Redesigning a minibinder for CcmA

The target is CcmA, an integral membrane protein involved in cell shape determination, from unclassified Nitrosomonadales.

Target sequence, possibly a single domain: MAFKRRKKFQLDTLIDEDMIIRGNTTLSGGIRVDGKIYGNLTVLGGEDGTLVMGENGIIKGNVIVHTAIIGGKITGNIKCLDYLEVHPNAVIKGDIVYNLIELHAGAKIDSKIRVFTKAEINKEIKISKIK

Starting minibinder: NLSDDEPPIIVVLPIGEKVFRVIIPASIPDETAQLIVKELLDIAENKELSDEEAEAKVRAVAEKYGLLLIESLKGEQ

Here is the predicted structure of the unmutated complex.
């Protein structure tokens, strides 16, 4: 059961269903996306940067986060440093680089899926920690 | 057995009253892991299978590749 220790997500930002963001977005903390983002999304805050996508959420661009729960549609590459959970109605097109991934049946994945190389994960951890 | 240095792919398959978790360890090459994921997701998407047939196919995939298979009941507290 080591993989099922789910913590509450602290969501600081909400992109509501009617919102459309064009351009690159960089945040810390947690974000819920129920609207549309056309551009890259980076959510790296300390070690807890979290993306939660609702079923109607759309992201067209590359995503870099620590933890992601994906219920919507992503077109672009995903780098998820800690934990990626893909829900049944999710649609992902683009490459997925993961550390730990849970794939729920029903998800549509037109993607190459690979684990971070040791060099890649070390580089991303170093960038997210200013030390 | 899993280790902190070899993170897995976990495929979650609700079938009937059960939830199956298939653990694909990182020791399996990426190309083979993607094939296993596709096989498992295709079983879940096949509307022509009964729950019993789908369960049998999931178990067969796990056996074929020597994978850990965990099953639980839906709604388990």
């Amino acid at each position: 059961m080591a993989f099922k220790r789910r913590k509450k997500f602290q969501l600081d930002t909400l992109i509501d269903e009617d919102m459309i963001i064009r351009g690159n977005t960089t945040l810390s903390g947690g974000i819920r996306v129920d609207g549309k983002i056309y551009g890259n999304l980076t959510v790296l805050g300390g070690e807890d940067g979290t993306l939660v996508m609702g079923e109607n959420g759309i992201i067209k661009g590359n995503v870099i986060v620590h933890t992601a729960i994906i219920g919507g549609k992503i077109t672009g590459n995903i780098k998820c440093l800690d934990y990626l959970e893909v829900h049944p109605n999710a649609v992902i097109k683009g490459d997925i680089v993961y550390n730990l991934i849970e794939l729920h049946a029903g998800a549509k994945i037109d993607s190459k899926i690979r684990v971070f190389t040791k060099a890649e994960i070390n580089k991303e951890i170093k960038i997210s920690k200013i030390k | 057995n899993l280790s902190d240095d070899e993170p897995p792919i976990i495929v979650v398959l609700p079938i009937g009253e059960k939830v199956f978790r298939v653990i694909i360890p990182a020791s399996i090459p990426d190309e083979t892991a993607q094939l296993i994921v596709k096989e498992l997701l295709d079983i879940a998407e096949n509307k022509e299978l009964s729950d019993e047939e789908a369960e049998a196919k999931v178990r067969a995939v796990a056996e074929k590749y020597g994978l850990l298979l965990i099953e639980s009941l839906k709604g388990e507290q």

Every structure and binding outcome here was computed, and none comes from a measurement.

The first mutant, V37H, was predicted to bind worse than its parent, the best design so far, which at this point was the starting sequence. Val37 sat in the binder's first helix and rested against the target's Leu103. With histidine there, the complex could not be modelled with confidence, so there were no new contacts to compare. A larger, polar ring is plausibly a poor substitute for a compact hydrocarbon next to a leucine.

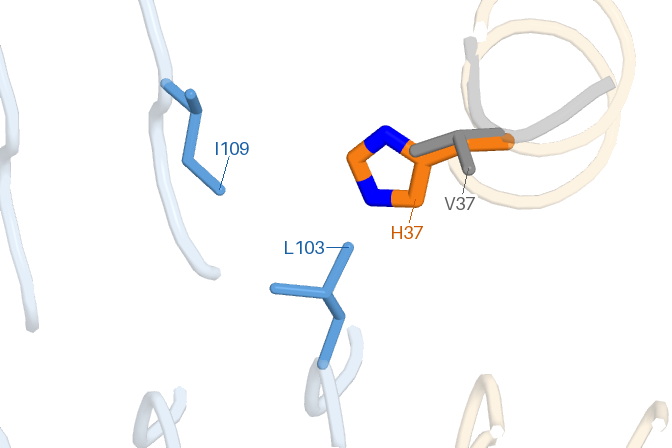
V37H near Leu103 and Ile109, with the old side chain in gray, the new one in orange and the target's residues in blue. The close-ups each come from a single predicted structure, whose polar contacts are dashed; the text counts only contacts that most of the models share.

Q34R, in the same helix, was computed to be unfavorable. The binder's Gln34 had donated a hydrogen bond to the backbone of the target's Ser111 and lain against Lys112, while the arginine mutant had no reliable placement. Arginine can donate hydrogen bonds too, but it is longer and positively charged, which may be unwelcome so close to a target lysine.

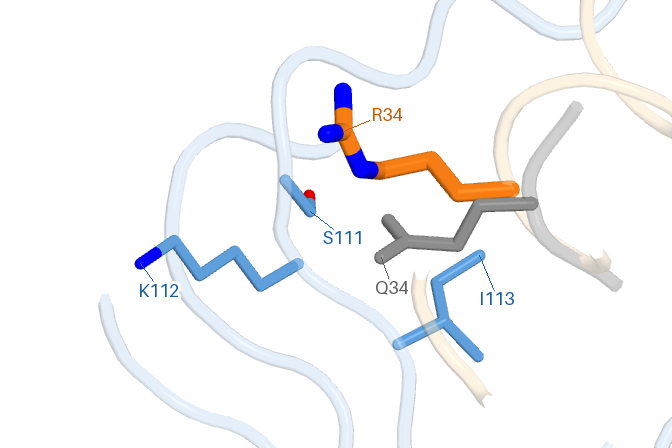
Q34R with the target's Ser111, Lys112 and Ile113.

The pair L2A and L41V was inferior by the score. The binder's Leu2, in the N-terminal loop, had no consistent contact with the target, and Leu41, in the first helix, only grazed the target's His104, Ala105 and Ala107. The mutant's pose was uncertain. Both substitutions removed hydrophobic bulk, and valine is less comfortable in a helix than leucine, but their effects could not be separated.

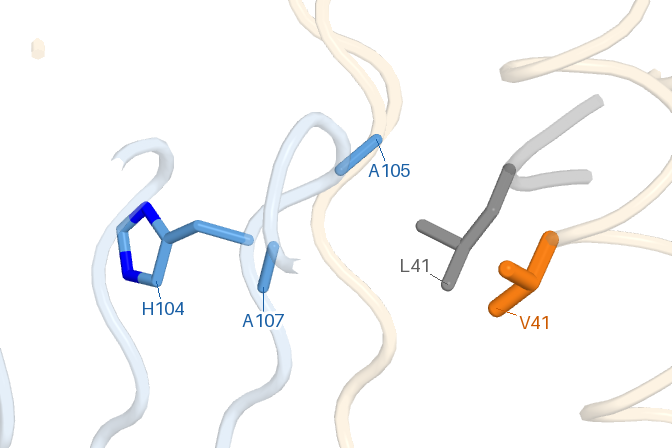
L41V beside the target's His104, Ala105 and Ala107.

V11W was predicted to be harmful. Val11 lay in the binder's first strand and made only slight contact with the target's Leu103, and the tryptophan version gave no trustworthy complex. Its neighbors on the binder, Ile10 and Val12, formed backbone hydrogen bonds to a target strand, as adjacent strands in a β-sheet do. A bulky indole in the middle of that pairing may have been hard to fit without disturbing it.

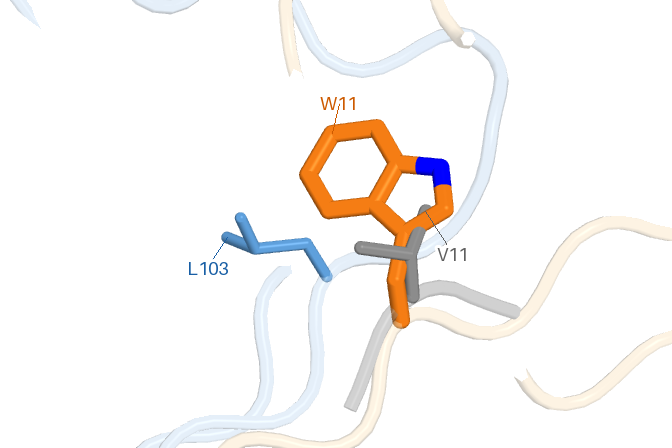
V11W laid onto the parent's pose, with the target's Leu103.

Making P7L and I10Y together also gave a mutant predicted to bind worse. The binder's Pro7, just ahead of the first strand, had leaned on the target's Asn99 and Leu100. Ile10 had touched Glu102 and hydrogen-bonded through its backbone to Ile101 and Leu103. No dependable pose emerged for the mutant. Losing proline's rigidity could have loosened the approach to the strand, or tyrosine could have fitted less well than a β-branched isoleucine.

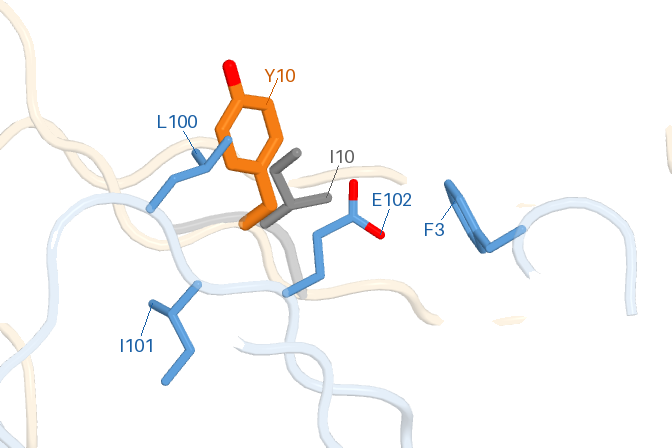
I10Y among the target's Phe3, Leu100, Ile101 and Glu102.

Q34K returned to the first helix and was computed to be unfavorable. In place of glutamine's contacts with the target's Ser111 and Lys112, the lysine mutant offered no convincing binding arrangement. Two differently shaped cations had now fared poorly here, which suggested that positive charge did not suit the site.

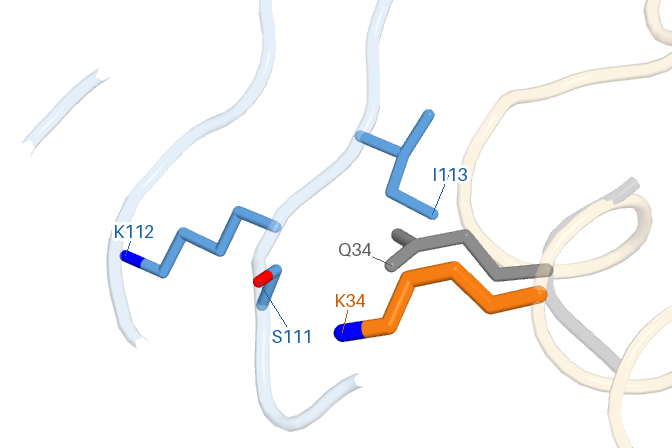
Q34K alongside the target's Ser111, Lys112 and Ile113.

D30E with L41I was predicted to be harmful. The binder's Asp30, early in the first helix, had lain against the target's Arg114, while Leu41 had its faint contacts around Ala105. The mutant could not be placed with confidence. The substitutions look mild, but glutamate moves the charge one carbon further out and isoleucine puts a branch next to the helical backbone. Either could have been responsible.

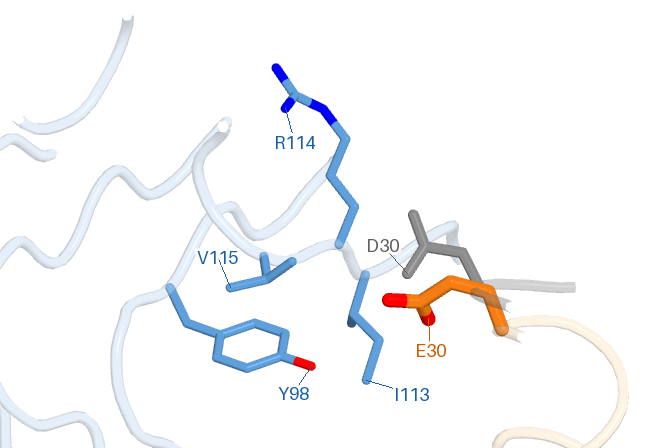
D30E with the target's Tyr98, Ile113, Arg114 and Val115.

L35K was predicted to be harmless, coming out about level with the parent. Neither leucine nor lysine at this position in the binder's first helix made a lasting contact with the target, which probably explains why a charge was tolerated here, only one residue from position 34. With nothing gained, the substitution was not kept.

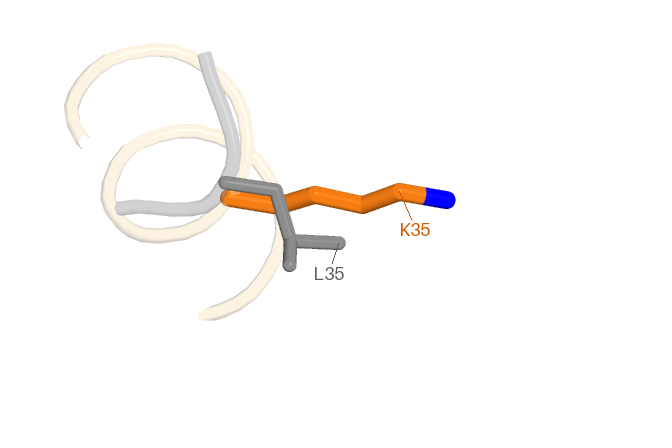
L35K, with no target residue close enough to be drawn.

By the score, V12A was inferior. The binder's Val12 had made backbone hydrogen bonds to the target's Leu103 and Ala105 and had also rested against His104. The alanine mutant lacked a credible pose. Alanine has the same backbone groups, but it favors strands less and covers less surface, so the valine side chain may have helped hold this end of the pairing in place.

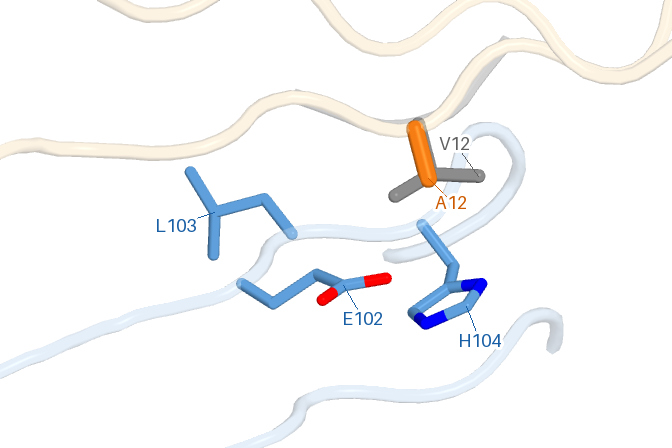
V12A opposite the target's Glu102, Leu103 and His104.

L2M, this time the only substitution in the N-terminal loop, was predicted to bind worse. The binder's Leu2 had shown no persistent contact with the target, yet the methionine mutant's placement was uncertain. The contacts do not explain this result.

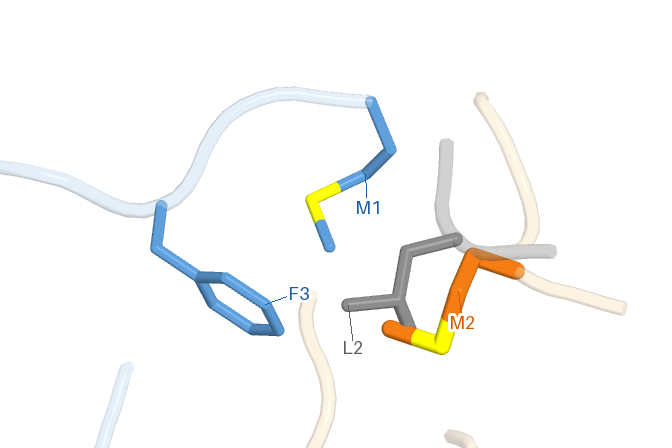
L2M near the target's Met1 and Phe3.

The combination of I9Y and Q34S was computed to be unfavorable. The binder's Ile9, in the first strand, had nestled against the target's Tyr98 and Ile101, and Gln34 had reached Ser111 and Lys112. No reliable complex was obtained for the mutant. Tyrosine may have crowded a hydrophobic site, or serine may have been too short to reach the target from the helix, and the double substitution left both possibilities open.

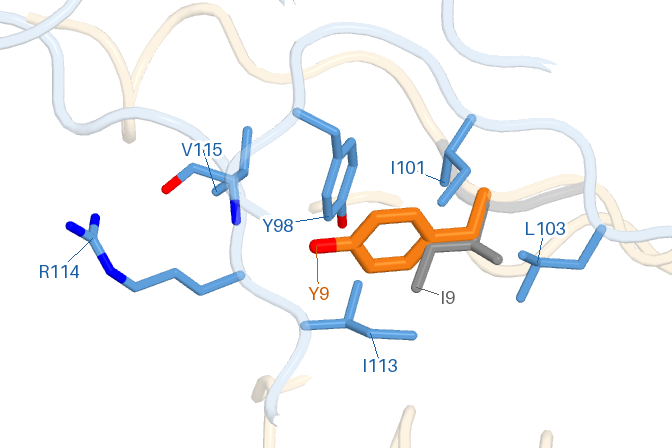
I9Y laid onto the parent's pose, with target residues including Tyr98, Ile101, Leu103 and Ile113.

Q34M was predicted to bind better. Methionine gave up glutamine's hydrogen bond to the target's Ser111 and its contact with Lys112, and settled against Ile113 instead. The binder's Val12 also gained a contact with the target's Glu102. The hydrogen bond was therefore dispensable in the model. A likely reading is that this site rewards a long, uncharged side chain able to reach the isoleucine, which also fits the results with arginine and lysine. This mutant became the parent.

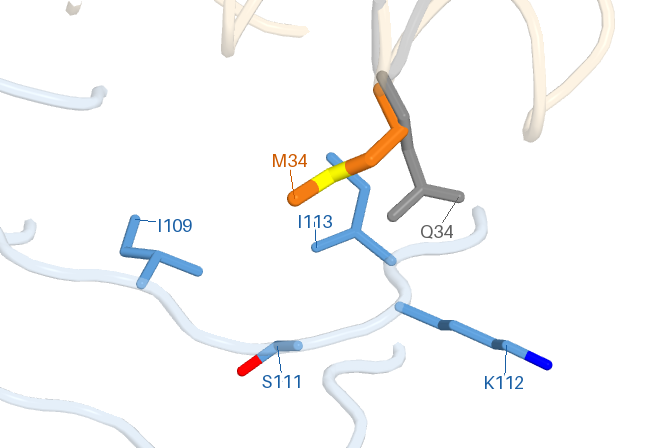
Q34M with the target's Ile109, Ser111, Lys112 and Ile113.

Adding A26K and D30N to that parent was predicted to be helpful. Ala26, in a binder loop, had no regular partner on the target, whereas Lys26 reached across to hydrogen-bond with Asn99. Asn30 kept the contact that aspartate had made with the target's Arg114 and added a hydrogen bond to the backbone of Ile113. The pose shifted, and the binder's Pro8 came against the target's Tyr98. Asparagine is about the size of aspartate, but its amide can donate a hydrogen bond as well as accept one, a useful property beside exposed backbone. Each substitution brought a new bond, so neither could be given sole credit, and both were carried forward.

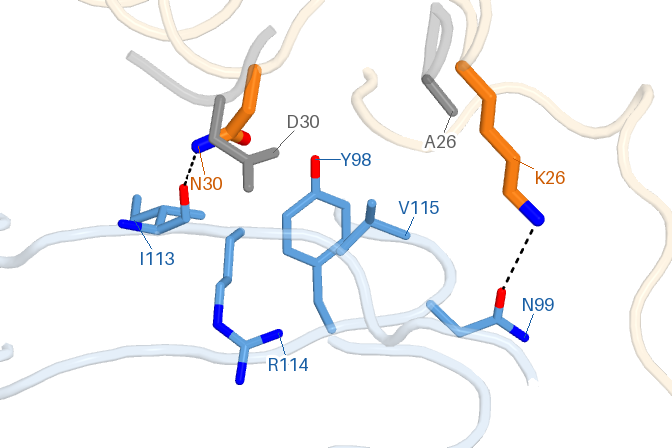
D30N and A26K with the target's Tyr98, Asn99, Ile113, Arg114 and Val115.

N30L, made on this new parent, was predicted to bind far worse. The binder's Asn30 had engaged the target's Ile113 backbone and Arg114, and with leucine in its place the model no longer settled on a clear pose. Leucine has a similar branched outline but no polar atoms in its side chain. The size of the drop suggested that this spot needed polarity as well as shape.

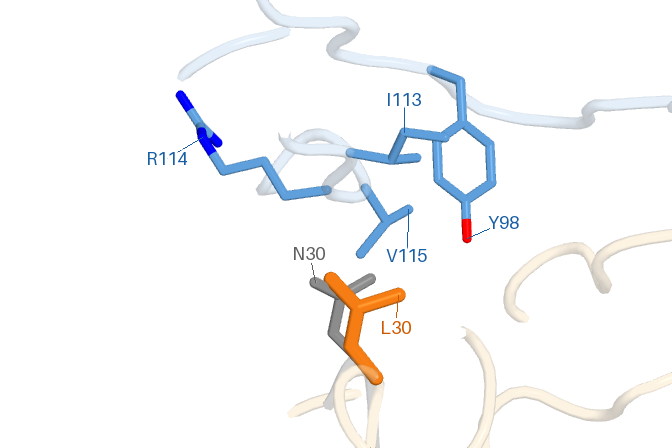
N30L facing the target's Tyr98, Ile113, Arg114 and Val115.

E6N with Q77E was computed to be roughly neutral. The binder's Glu6, in the N-terminal loop, had merely brushed the target's Met1, and asparagine lost even that. Position 77, at the binder's C-terminus, had no stable contact with the target as either glutamine or glutamate. The binder's Ile10 picked up a contact with the target's Leu100, without a clear benefit. Both substituted sites seemed peripheral, and the parent was retained.

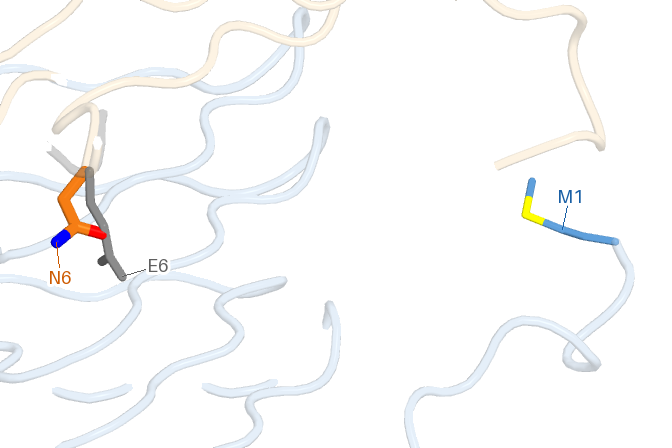
E6N near the target's Met1.

The mutant carrying V12F and E76L was far inferior by the score. In the parent, the binder's Val12 touched the target's Glu102 and His104 while its backbone bonded to Leu103 and Ala105. Glu76, in the binder's C-terminal tail, made no sustained contact. The mutant had no dependable pose. A phenyl ring crowding the strand pairing is the likelier cause, although E76L cannot be ruled out. Together with the alanine result, this hinted that position 12 was sensitive to size in both directions.

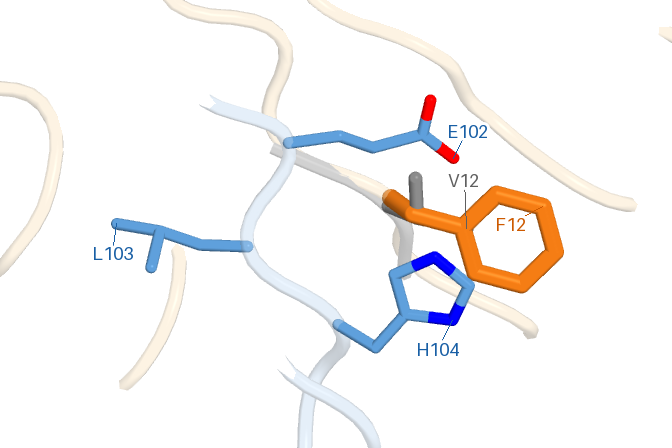
V12F opposite the target's Glu102, Leu103 and His104.

N30S was predicted to bind worse. Serine lost asparagine's hydrogen bond to the backbone of the target's Ile113 and only skimmed Ile113 and Arg114. Elsewhere, the binder's Pro7 gained contacts with the target's Asn99 and Leu100, while Pro8 lost its contact with Tyr98. Serine is polar but was probably too short. Since leucine had fared worse still, asparagine appeared to supply both the reach and the hydrogen bonding that the site called for.

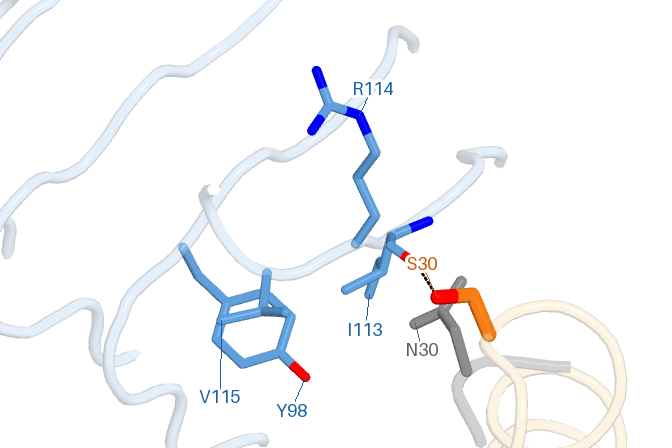
N30S with the target's Tyr98, Ile113, Arg114 and Val115.

P8A, at the start of the binder's first strand, was computed to be highly favorable. Alanine kept proline's backbone hydrogen bond to the target's Ile101 but gave up its contact with Tyr98. Around it, the binder's Pro7 and Ile10 both gained contacts with the target's Leu100, and Lys26 came to lie against Val115, while Val37 lost touch with Leu103. Proline restricts the backbone and often fits poorly in a β-strand, so removing the ring may have let the strand and the nearby loop seat themselves better. The substitution was kept.

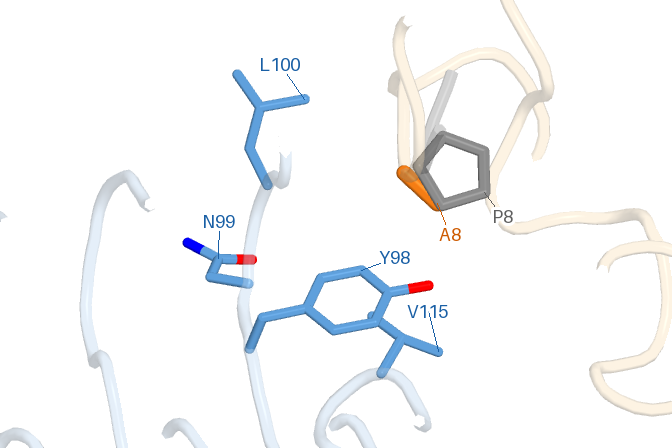
P8A with the target's Tyr98, Asn99, Leu100 and Val115.

That mutant was the best design overall. It carried P8A, A26K, D30N and Q34M, had a confidently modelled interface, and was predicted to bind far better than the starting minibinder.

Final sequence: NLSDDEPAIIVVLPIGEKVFRVIIPKSIPNETAMLIVKELLDIAENKELSDEEAEAKVRAVAEKYGLLLIESLKGEQ

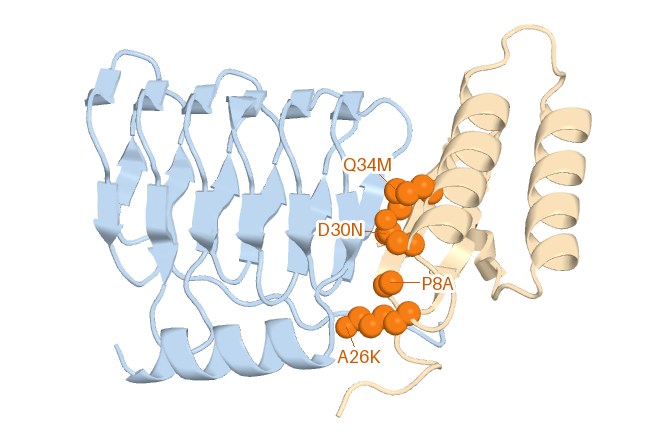
The whole final complex, with the target in pale blue, the binder in pale orange and the side chains that differ from the start as orange spheres.

For this target, the predictions favor a binder that pairs a strand with the segment from Ile101 to Ala105, using the backbone of binder positions 8, 10 and 12. Alanine is preferred to proline at 8, and valine suits 12. Ile9 covers the target's Tyr98 and Ile101, while Ile10 and Pro7 meet Leu100, although those three binder positions were only changed in double mutants. At the margins of the final model, the binder's Leu2, Leu41 and Ile70 touch the target's Lys118, Ala105 and Met1, respectively.

Away from the strand, the predictions favor a flexible, hydrophobic methionine at binder position 34 against the target's Ile113, and asparagine at 30 to bond with that residue's backbone and lie beside Arg114. Lysine at 26 reaches the target's Asn99 and Val115, though its contribution was never isolated. The modelled results argue against aromatic bulk along binder positions 9 to 12, most directly at 11. They also disfavor alanine at 12, leucine or serine at 30, positive charge at 34, histidine at 37 and, for no evident reason, methionine at 2.